# Fitting a minibinder to a Roadblock/LAMTOR2 domain

An exposed strand edge offers backbone hydrogen bonds, a nonpolar helical face offers surface to bury, and the charged side chains around them need either water or a partner. A site on a Roadblock/LAMTOR2 domain-containing protein from Propionibacteriaceae presents all three, and a 79-residue minibinder must accommodate them together.

Target sequence: MSYLGSAESSADSRSSSGSSRPGVISGDRYSGANTNSNDSSSASGSKHNDLKVVISHVRRAIPELKGVMIASQDGLSIAHDFPENEAERIAAMAATALGLGKRISERTSMGDLAEAVIRGQNGYLVVYGAGTDAVLVMQGPIDSNLGLMRIESRVASVEIKQLLGRA

Starting binder: SEEEEEEEVLARQSRALRFLSQPGKPAEIEFTLEDGSTFTADLELNEEENTVTVTVTYGDKVYKLKMDIDDMDSPEEIN

Predicted starting complex, target first:
């Protein structure tokens, strides 16, 4: 009878975010009969839900954000919390801005691009590359803390790279 | 098909580049490199030529590039 009591910081595969675990349900790795989907290797469905969790973490870290999106570098939204009628445009703008910066940097030999910030009348759109296949987009108000957004973007980009790299 | 996907990507890029280059919405775009340095790009649309002139400022250096709205991959340094 291991007395793992409040040692929820067990630092294992099920530690840390273990607080989000339904907890005492000890069937298969998690809830029972609908584990059929658990058996399916439909990673794309699982990745979408994992990416939404990343988005929620960012929104909790920066509550004033107007929206967060993970998109392909081709300008297609993968996961987001923007209104759907805006998502396509935001994904395209973010990917194009980042691509523009990469073309400029390559042409002028300035090195590797990390970030693009689009400054508008009503706020900012901050774009980070997240591996070779994705971009992370954060929209904030005009009084945004760009330093905090940059910090949290780097954290989220690591999570995104890990999630998409395992795919 | 791959050809149709590529055409859609190019069309999305062209629309987005045109939007980012609109007069009265001079979105200054600031880029940060991995070494922490920054450069900015100021976009100016020429509807008649179907081109965008990009003025890049990087410290003391200024570059002017021109690209076809429909072919962002082939910028040409000018001036």
């Amino acid at each position: 009878m291991s007395y793992l009591g409040s040692a929820e910081s067990s630092a294992d595969s099920r530690s840390s975010s273990g607080s989000s675990r339904p907890g005492v349900i000890s069937g298969d790795r998690y809830s029972g009969a609908n584990t059929n989907s658990n058996d399916s290797s439909s990673a794309s469905g699982s990745k979408h839900n994992d990416l939404k969790v990343v988005i929620s973490h960012v929104r909790r870290a920066i509550p004033e954000l107007k929206g967060v999106m993970i998109a392909s570098q081709d300008g297609l939204s993968i996961a987001h919390d923007f209104p759907e009628n805006e998502a396509e445009r935001i994904a395209a703008m973010a990917a194009t801005a980042l691509g523009l910066g990469k073309r400029i940097s390559e042409r002028t030999s300035m090195g590797d691009l990390a970030e693009a910030v689009i400054r508008g009348q009503n706020g900012y759109l901050v774009v980070y590359g997240a591996g070779t296949d994705a971009v992370l987009v954060m929209q904030g108000p005009i009084d945004s803390n760009l330093g905090l957004m940059r910090i949290e973007s780097r954290v989220a980009s690591v999570e995104i790279k890990q999630l998409l790299g395992r795919a | 098909s791959e050809e149709e996907e590529e055409e859609e990507v190019l069309a999305r890029q062209s629309r987005a580049l045109r939007f980012l280059s609109q007069p009265g919405k001079p979105a200054e775009i600031e880029f940060t490199l991995e070494d922490g340095s920054t450069f900015t790009a100021d976009l100016e649309l020429n509807e008649e030529e179907n081109t965008v002139t990009v003025t890049v400022t990087y410290g003391d250096k200024v570059y002017k590039l021109k690209m076809d709205i429909d072919d962002m991959d082939s910028p040409e340094e000018i001036n």

All structures and binding effects here are computed, not measured. Each trial makes swaps in the incumbent, the best binder so far, which initially is the starting design.

## Trial 1: F31A/F39L

The F31A/F39L variant's affinity is estimated to be far below the incumbent's. Binder F31 and F39 together cover target A97, G101, I104, M110, L113 and A116. Alanine reaches only target L113, while leucine merely grazes target I104 and M110. The smaller side chains probably leave this nonpolar patch underfilled, and both swaps are dropped.

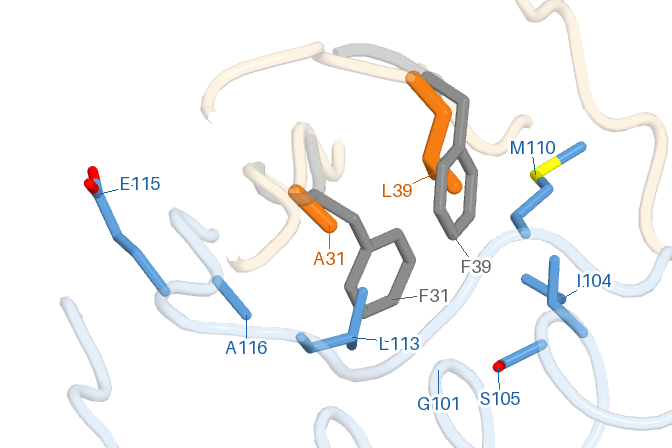
F31A/F39L near target G101, I104, M110 and L113, with old side chains gray, new ones orange and target residues blue. Dashes in these pictures mark polar contacts in a single prediction; the text follows the consensus of the predictions, so the two can differ.

## Trial 2: F19E/E30Y

With F19E/E30Y, predicted binding improves. On the binder's helix, E19 retains contact with target M93 and adds a salt bridge to target R89. On its first strand, Y30 keeps the backbone hydrogen bond to target V117 and now lays a ring against that valine. Either gain could contribute, and the pair enters the incumbent.

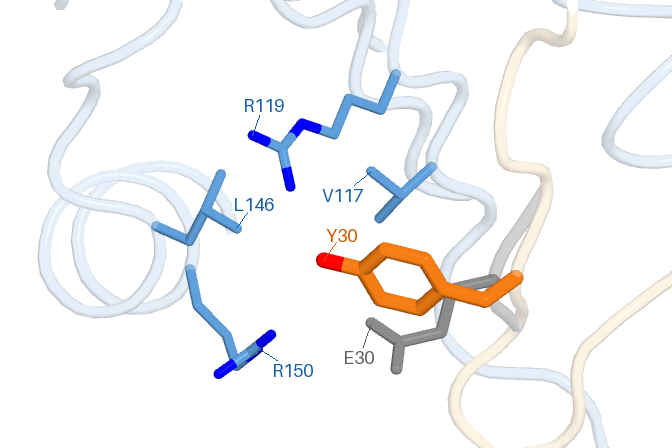
E30Y beside target V117, R119, L146 and R150.

## Trial 3: Y30E/E34P

Y30E/E34P is classed by the prediction as affinity-reducing. Glutamate at binder position 30 gives up side-chain contact with target V117. Proline in the following loop has no amide hydrogen, and the backbone bond to target D112 disappears. Both losses are plausible costs, and the incumbent stays.

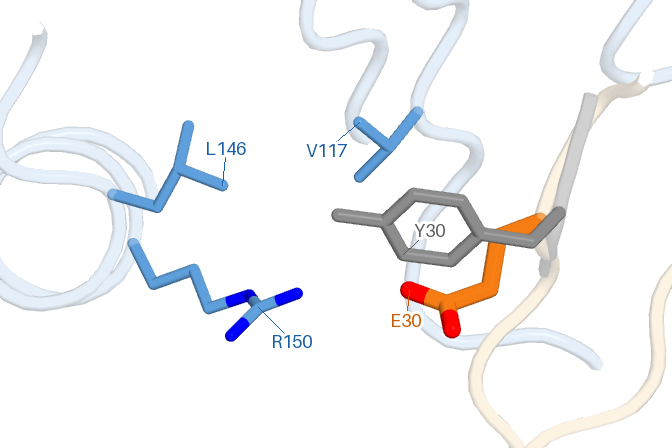
Y30E beside target V117, L146 and R150.

## Trial 4: L33T/V56H

The model indicates that L33T/V56H weakens the interface. At the end of the binder's first strand, threonine keeps target M110 but trades target L113 for G111. On the third strand, histidine meets target I104 as valine does. Polar groups may suit these greasy neighbors poorly. Neither swap is kept.

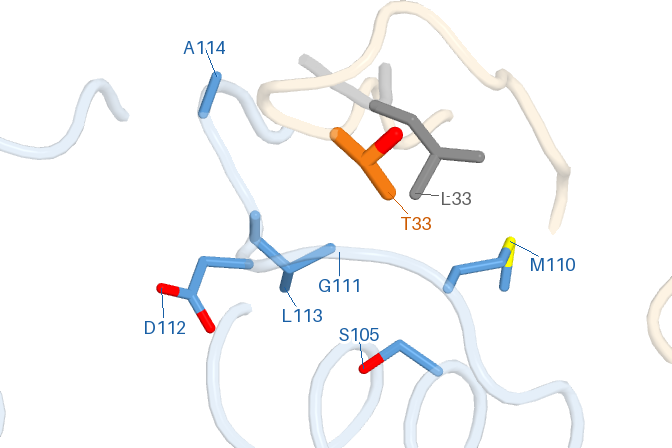
L33T among target M110, G111 and L113.

## Trial 5: Q13Y/A27V

Q13Y/A27V is predicted to weaken binding. Binder Y13 makes fuller contact with target T96 than glutamine does, and binder V27 reaches target I118. Elsewhere, binder L20, L65 and M72 lose target A97, I104 and T96, respectively. The added bulk may unsettle the wider fit, and the pair is rejected.

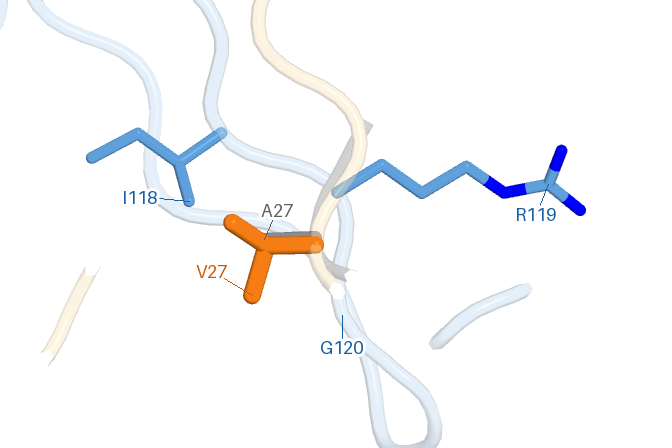
A27V beside target I118, R119 and G120.

## Trial 6: Q13F/L33Y

The estimated affinity of Q13F/L33Y is far lower than the incumbent's. Binder F13 meets target M93 and T96, while binder Y33 retains leucine's partners and hydrogen-bonds to the backbone of target G101. However, the binder shifts, and its helix loses packing against target D74, L76 and A92. The rings may fit only by displacing the binder, and neither is kept.

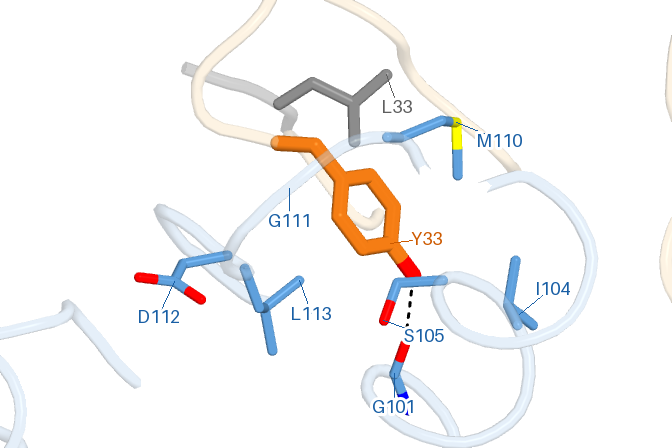
L33Y among target G101, S105, M110 and L113.

## Trial 7: P75I/E77Q

With P75I/E77Q, computed binding improves. In the binder's last loop, I75 preserves the backbone hydrogen bond and packing with target R107 and adds target R103, plausibly by covering the nonpolar stems of both arginines. Binder Q77 removes a negative charge but only brushes target R107 and T108. Both swaps join the incumbent, their separate contributions unresolved.

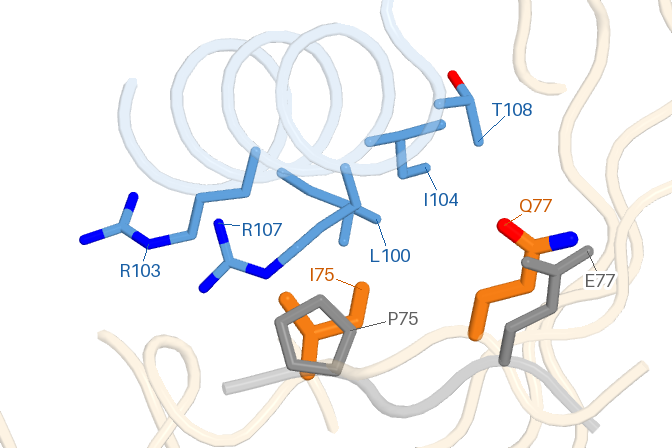
P75I/E77Q beside target R103, R107 and T108.

## Trial 8: E19D/E34P

The prediction classes E19D/E34P as roughly affinity-neutral, so the incumbent stands. The shorter binder D19 loses the salt bridge to target R89 and contact with target M93, while proline again forfeits the bond to target D112. These interactions appear dispensable here, which hints that losing binder Y30 matters in trial 3.

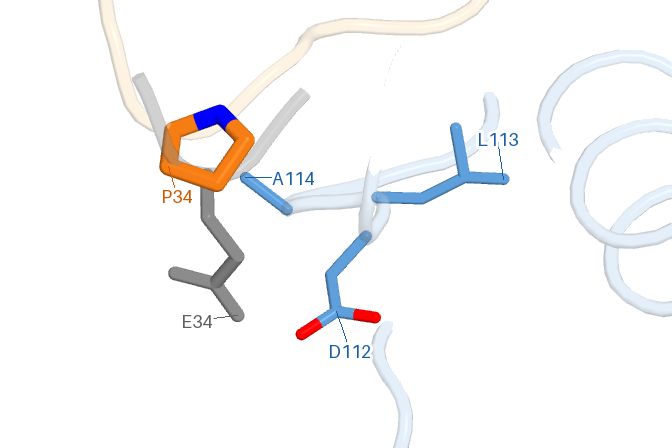
E34P beside target D112, L113 and A114.

## Trial 9: Y30E/L65F

According to the model, Y30E/L65F leaves the interface about as strong. Binder position 30 again loses its packing with target V117, while F65, on the binder's fourth strand, extends beyond target R107 to I104 and T108. A gain may offset a loss, or both may be small. The incumbent remains.

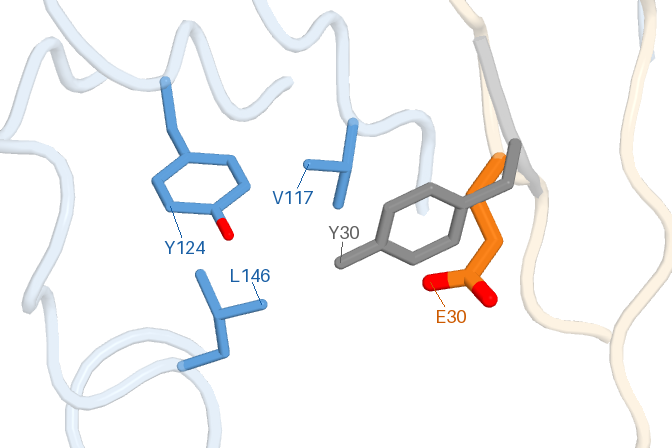
Y30E beside target V117, Y124 and L146.

## Trial 10: A27G/E34Y

A27G/E34Y is expected to leave binding essentially unchanged. Binder G27 loses a backbone hydrogen bond to target R119, while binder Y34 keeps the bond to target D112 and adds contact with target L113. Both ends of the binder's first strand seem tolerant, but neither swap is adopted.

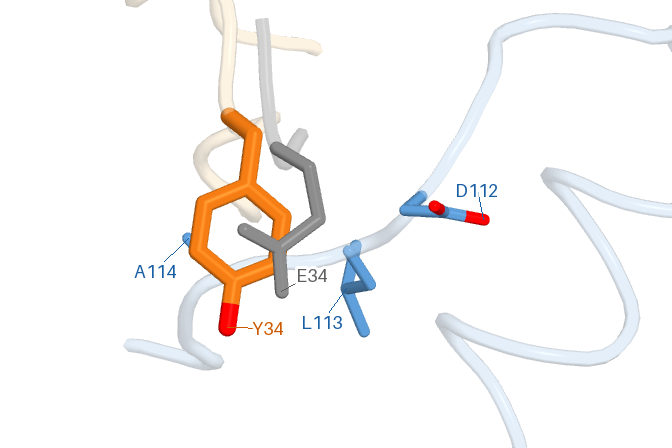
E34Y beside target D112, L113 and A114.

## Trial 11: L33V/D73V

The L33V/D73V variant's affinity is estimated to fall far below the incumbent's. Binder V33 still touches target M110 and L113. Binder V73 loses the salt bridge to target R103 and the backbone bond to target R107, and nearby binder I75 also releases that arginine. A loosened loop may explain the drop, though shortening binder L33 could contribute. Both swaps are discarded.

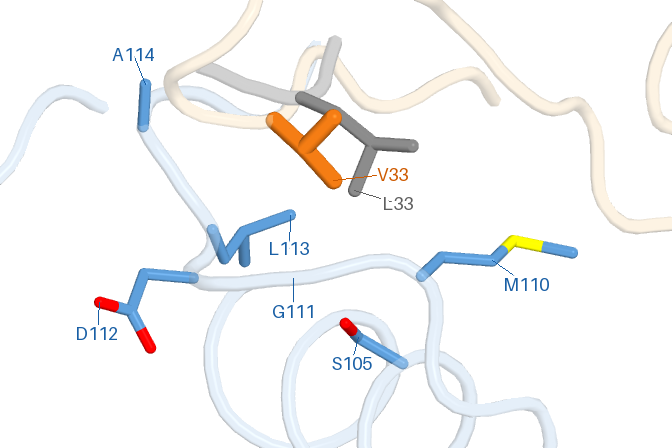
L33V among target M110, D112 and L113.

## Trial 12: L17Y/L65W

With L17Y/L65W, modelled binding deteriorates. Binder Y17 meets target T96 just as leucine does, while binder W65 exchanges target R107 for T108. Binder Y63 loses that same threonine, and binder L43 loses target L100. The large indole may crowd its neighbors, and the incumbent is retained.

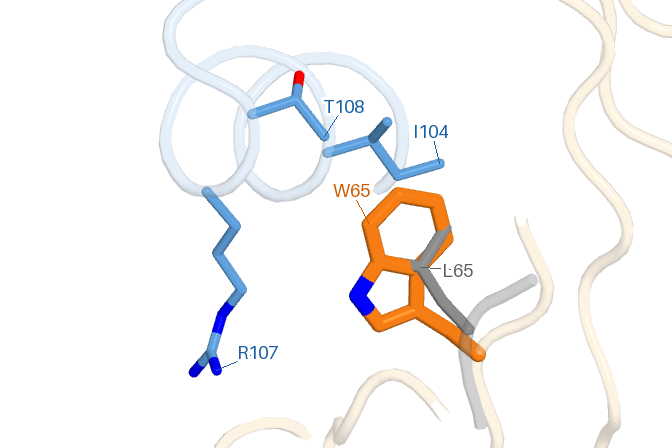
L65W beside target I104, R107 and T108.

## Trial 13: E19R/K25Y

E19R/K25Y is computed to be about affinity-neutral and is not carried forward. Binder R19 replaces the salt bridge with a like charge near target R89, yet still lies against target R89 and M93. Binder Y25 gains contact with that methionine as binder L20 loses it. Compensation is possible, but the salt bridge again looks optional.

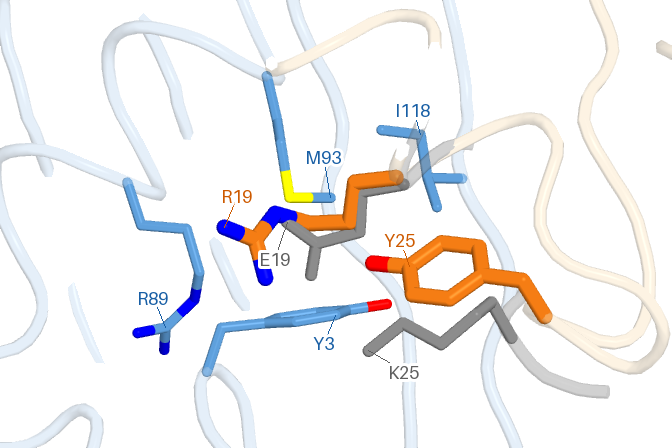
E19R/K25Y near target R89, M93 and I118.

## Trial 14: A27Y/T32K

The model finds that A27Y/T32K roughly preserves interface strength. Binder Y27 trades a backbone bond to target R119 for contact with target I118. Binder K32 loses threonine's side-chain hydrogen bond to target E115 and approaches the positive target R150. Its backbone still pairs with target A114 and E115, which may explain the tolerance. The incumbent holds.

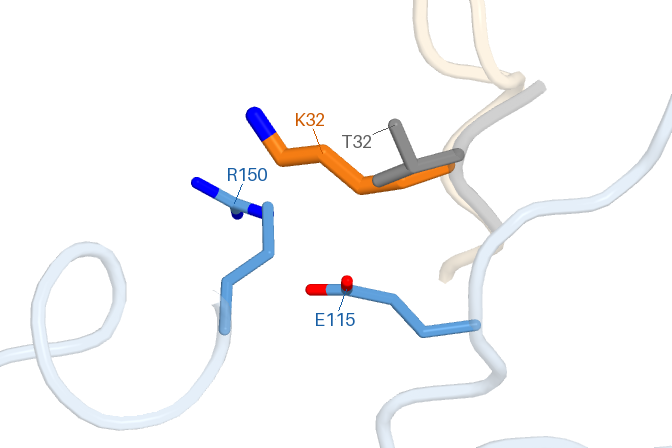
T32K beside target E115 and R150.

## Trial 15: Y58K/D73L

Y58K/D73L is predicted to change binding little, and is set aside. Binder K58 still meets target M110, presumably through its hydrocarbon stem. Binder L73 gives up aspartate's polar bonds but stays against target R103, and binder I75 keeps its backbone bond to target R107. Losing the salt bridge is therefore unlikely to explain trial 11 alone.

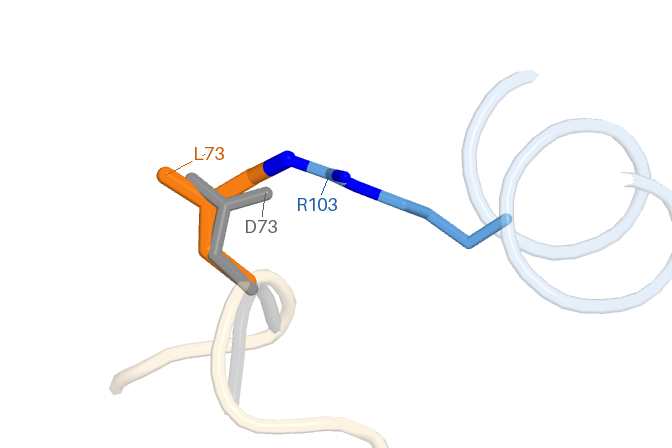
D73L beside target R103.

## Trial 16: V56Y/Y63L

The estimated affinity of V56Y/Y63L is lower than the incumbent's. Binder Y56 keeps target I104 and takes over target T108 and M110, which binder L63 cannot steadily reach. Meanwhile, binder D73 and I75 lose their backbone bonds to target R107. Relocating the ring may disturb that loop, and both swaps are dropped.

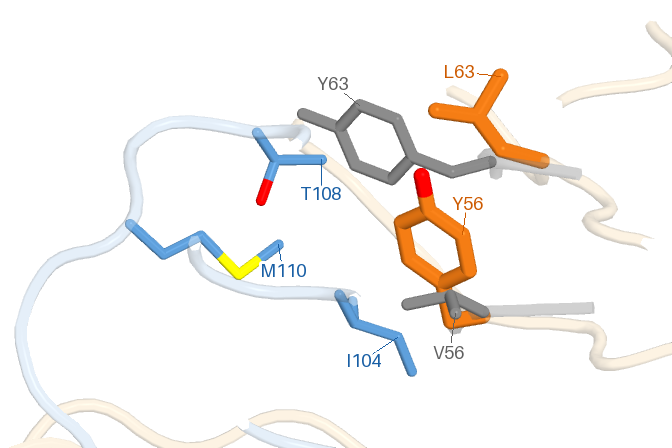
V56Y/Y63L beside target I104, T108 and M110.

## What this target wants

The best design carries F19E/E30Y/P75I/E77Q and is predicted to bind far better than the start, with a confidently modelled interface.

Final binder: SEEEEEEEVLARQSRALRELSQPGKPAEIYFTLEDGSTFTADLELNEEENTVTVTVTYGDKVYKLKMDIDDMDSIEQIN

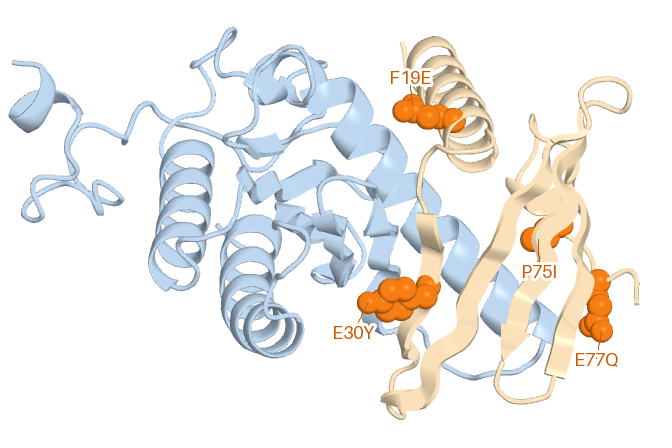
The final complex, with the target pale blue, the binder pale orange and the side chains of F19E/E30Y/P75I/E77Q as orange spheres.

The predictions favor a binder strand that pairs, notably through positions 28, 30 and 32, with the target's edge from A114 to R119. Beside it, they favor aromatic rings at binder positions 31 and 39 and leucine at 33, covering the patch around target I104, M110 and L113. Tyrosine at binder position 30 appears to suit target V117, and isoleucine at binder position 75 to suit target R103 and R107, with its backbone bond preserved. The salt bridges from binder positions 19 and 73 seem negotiable.

The predictions disfavor shrinking the central phenylalanines together, replacing binder L33, adding bulk at binder position 13 or 56, and detaching the last loop from target R107. Because every swap comes paired with another, each single-position preference remains an inference.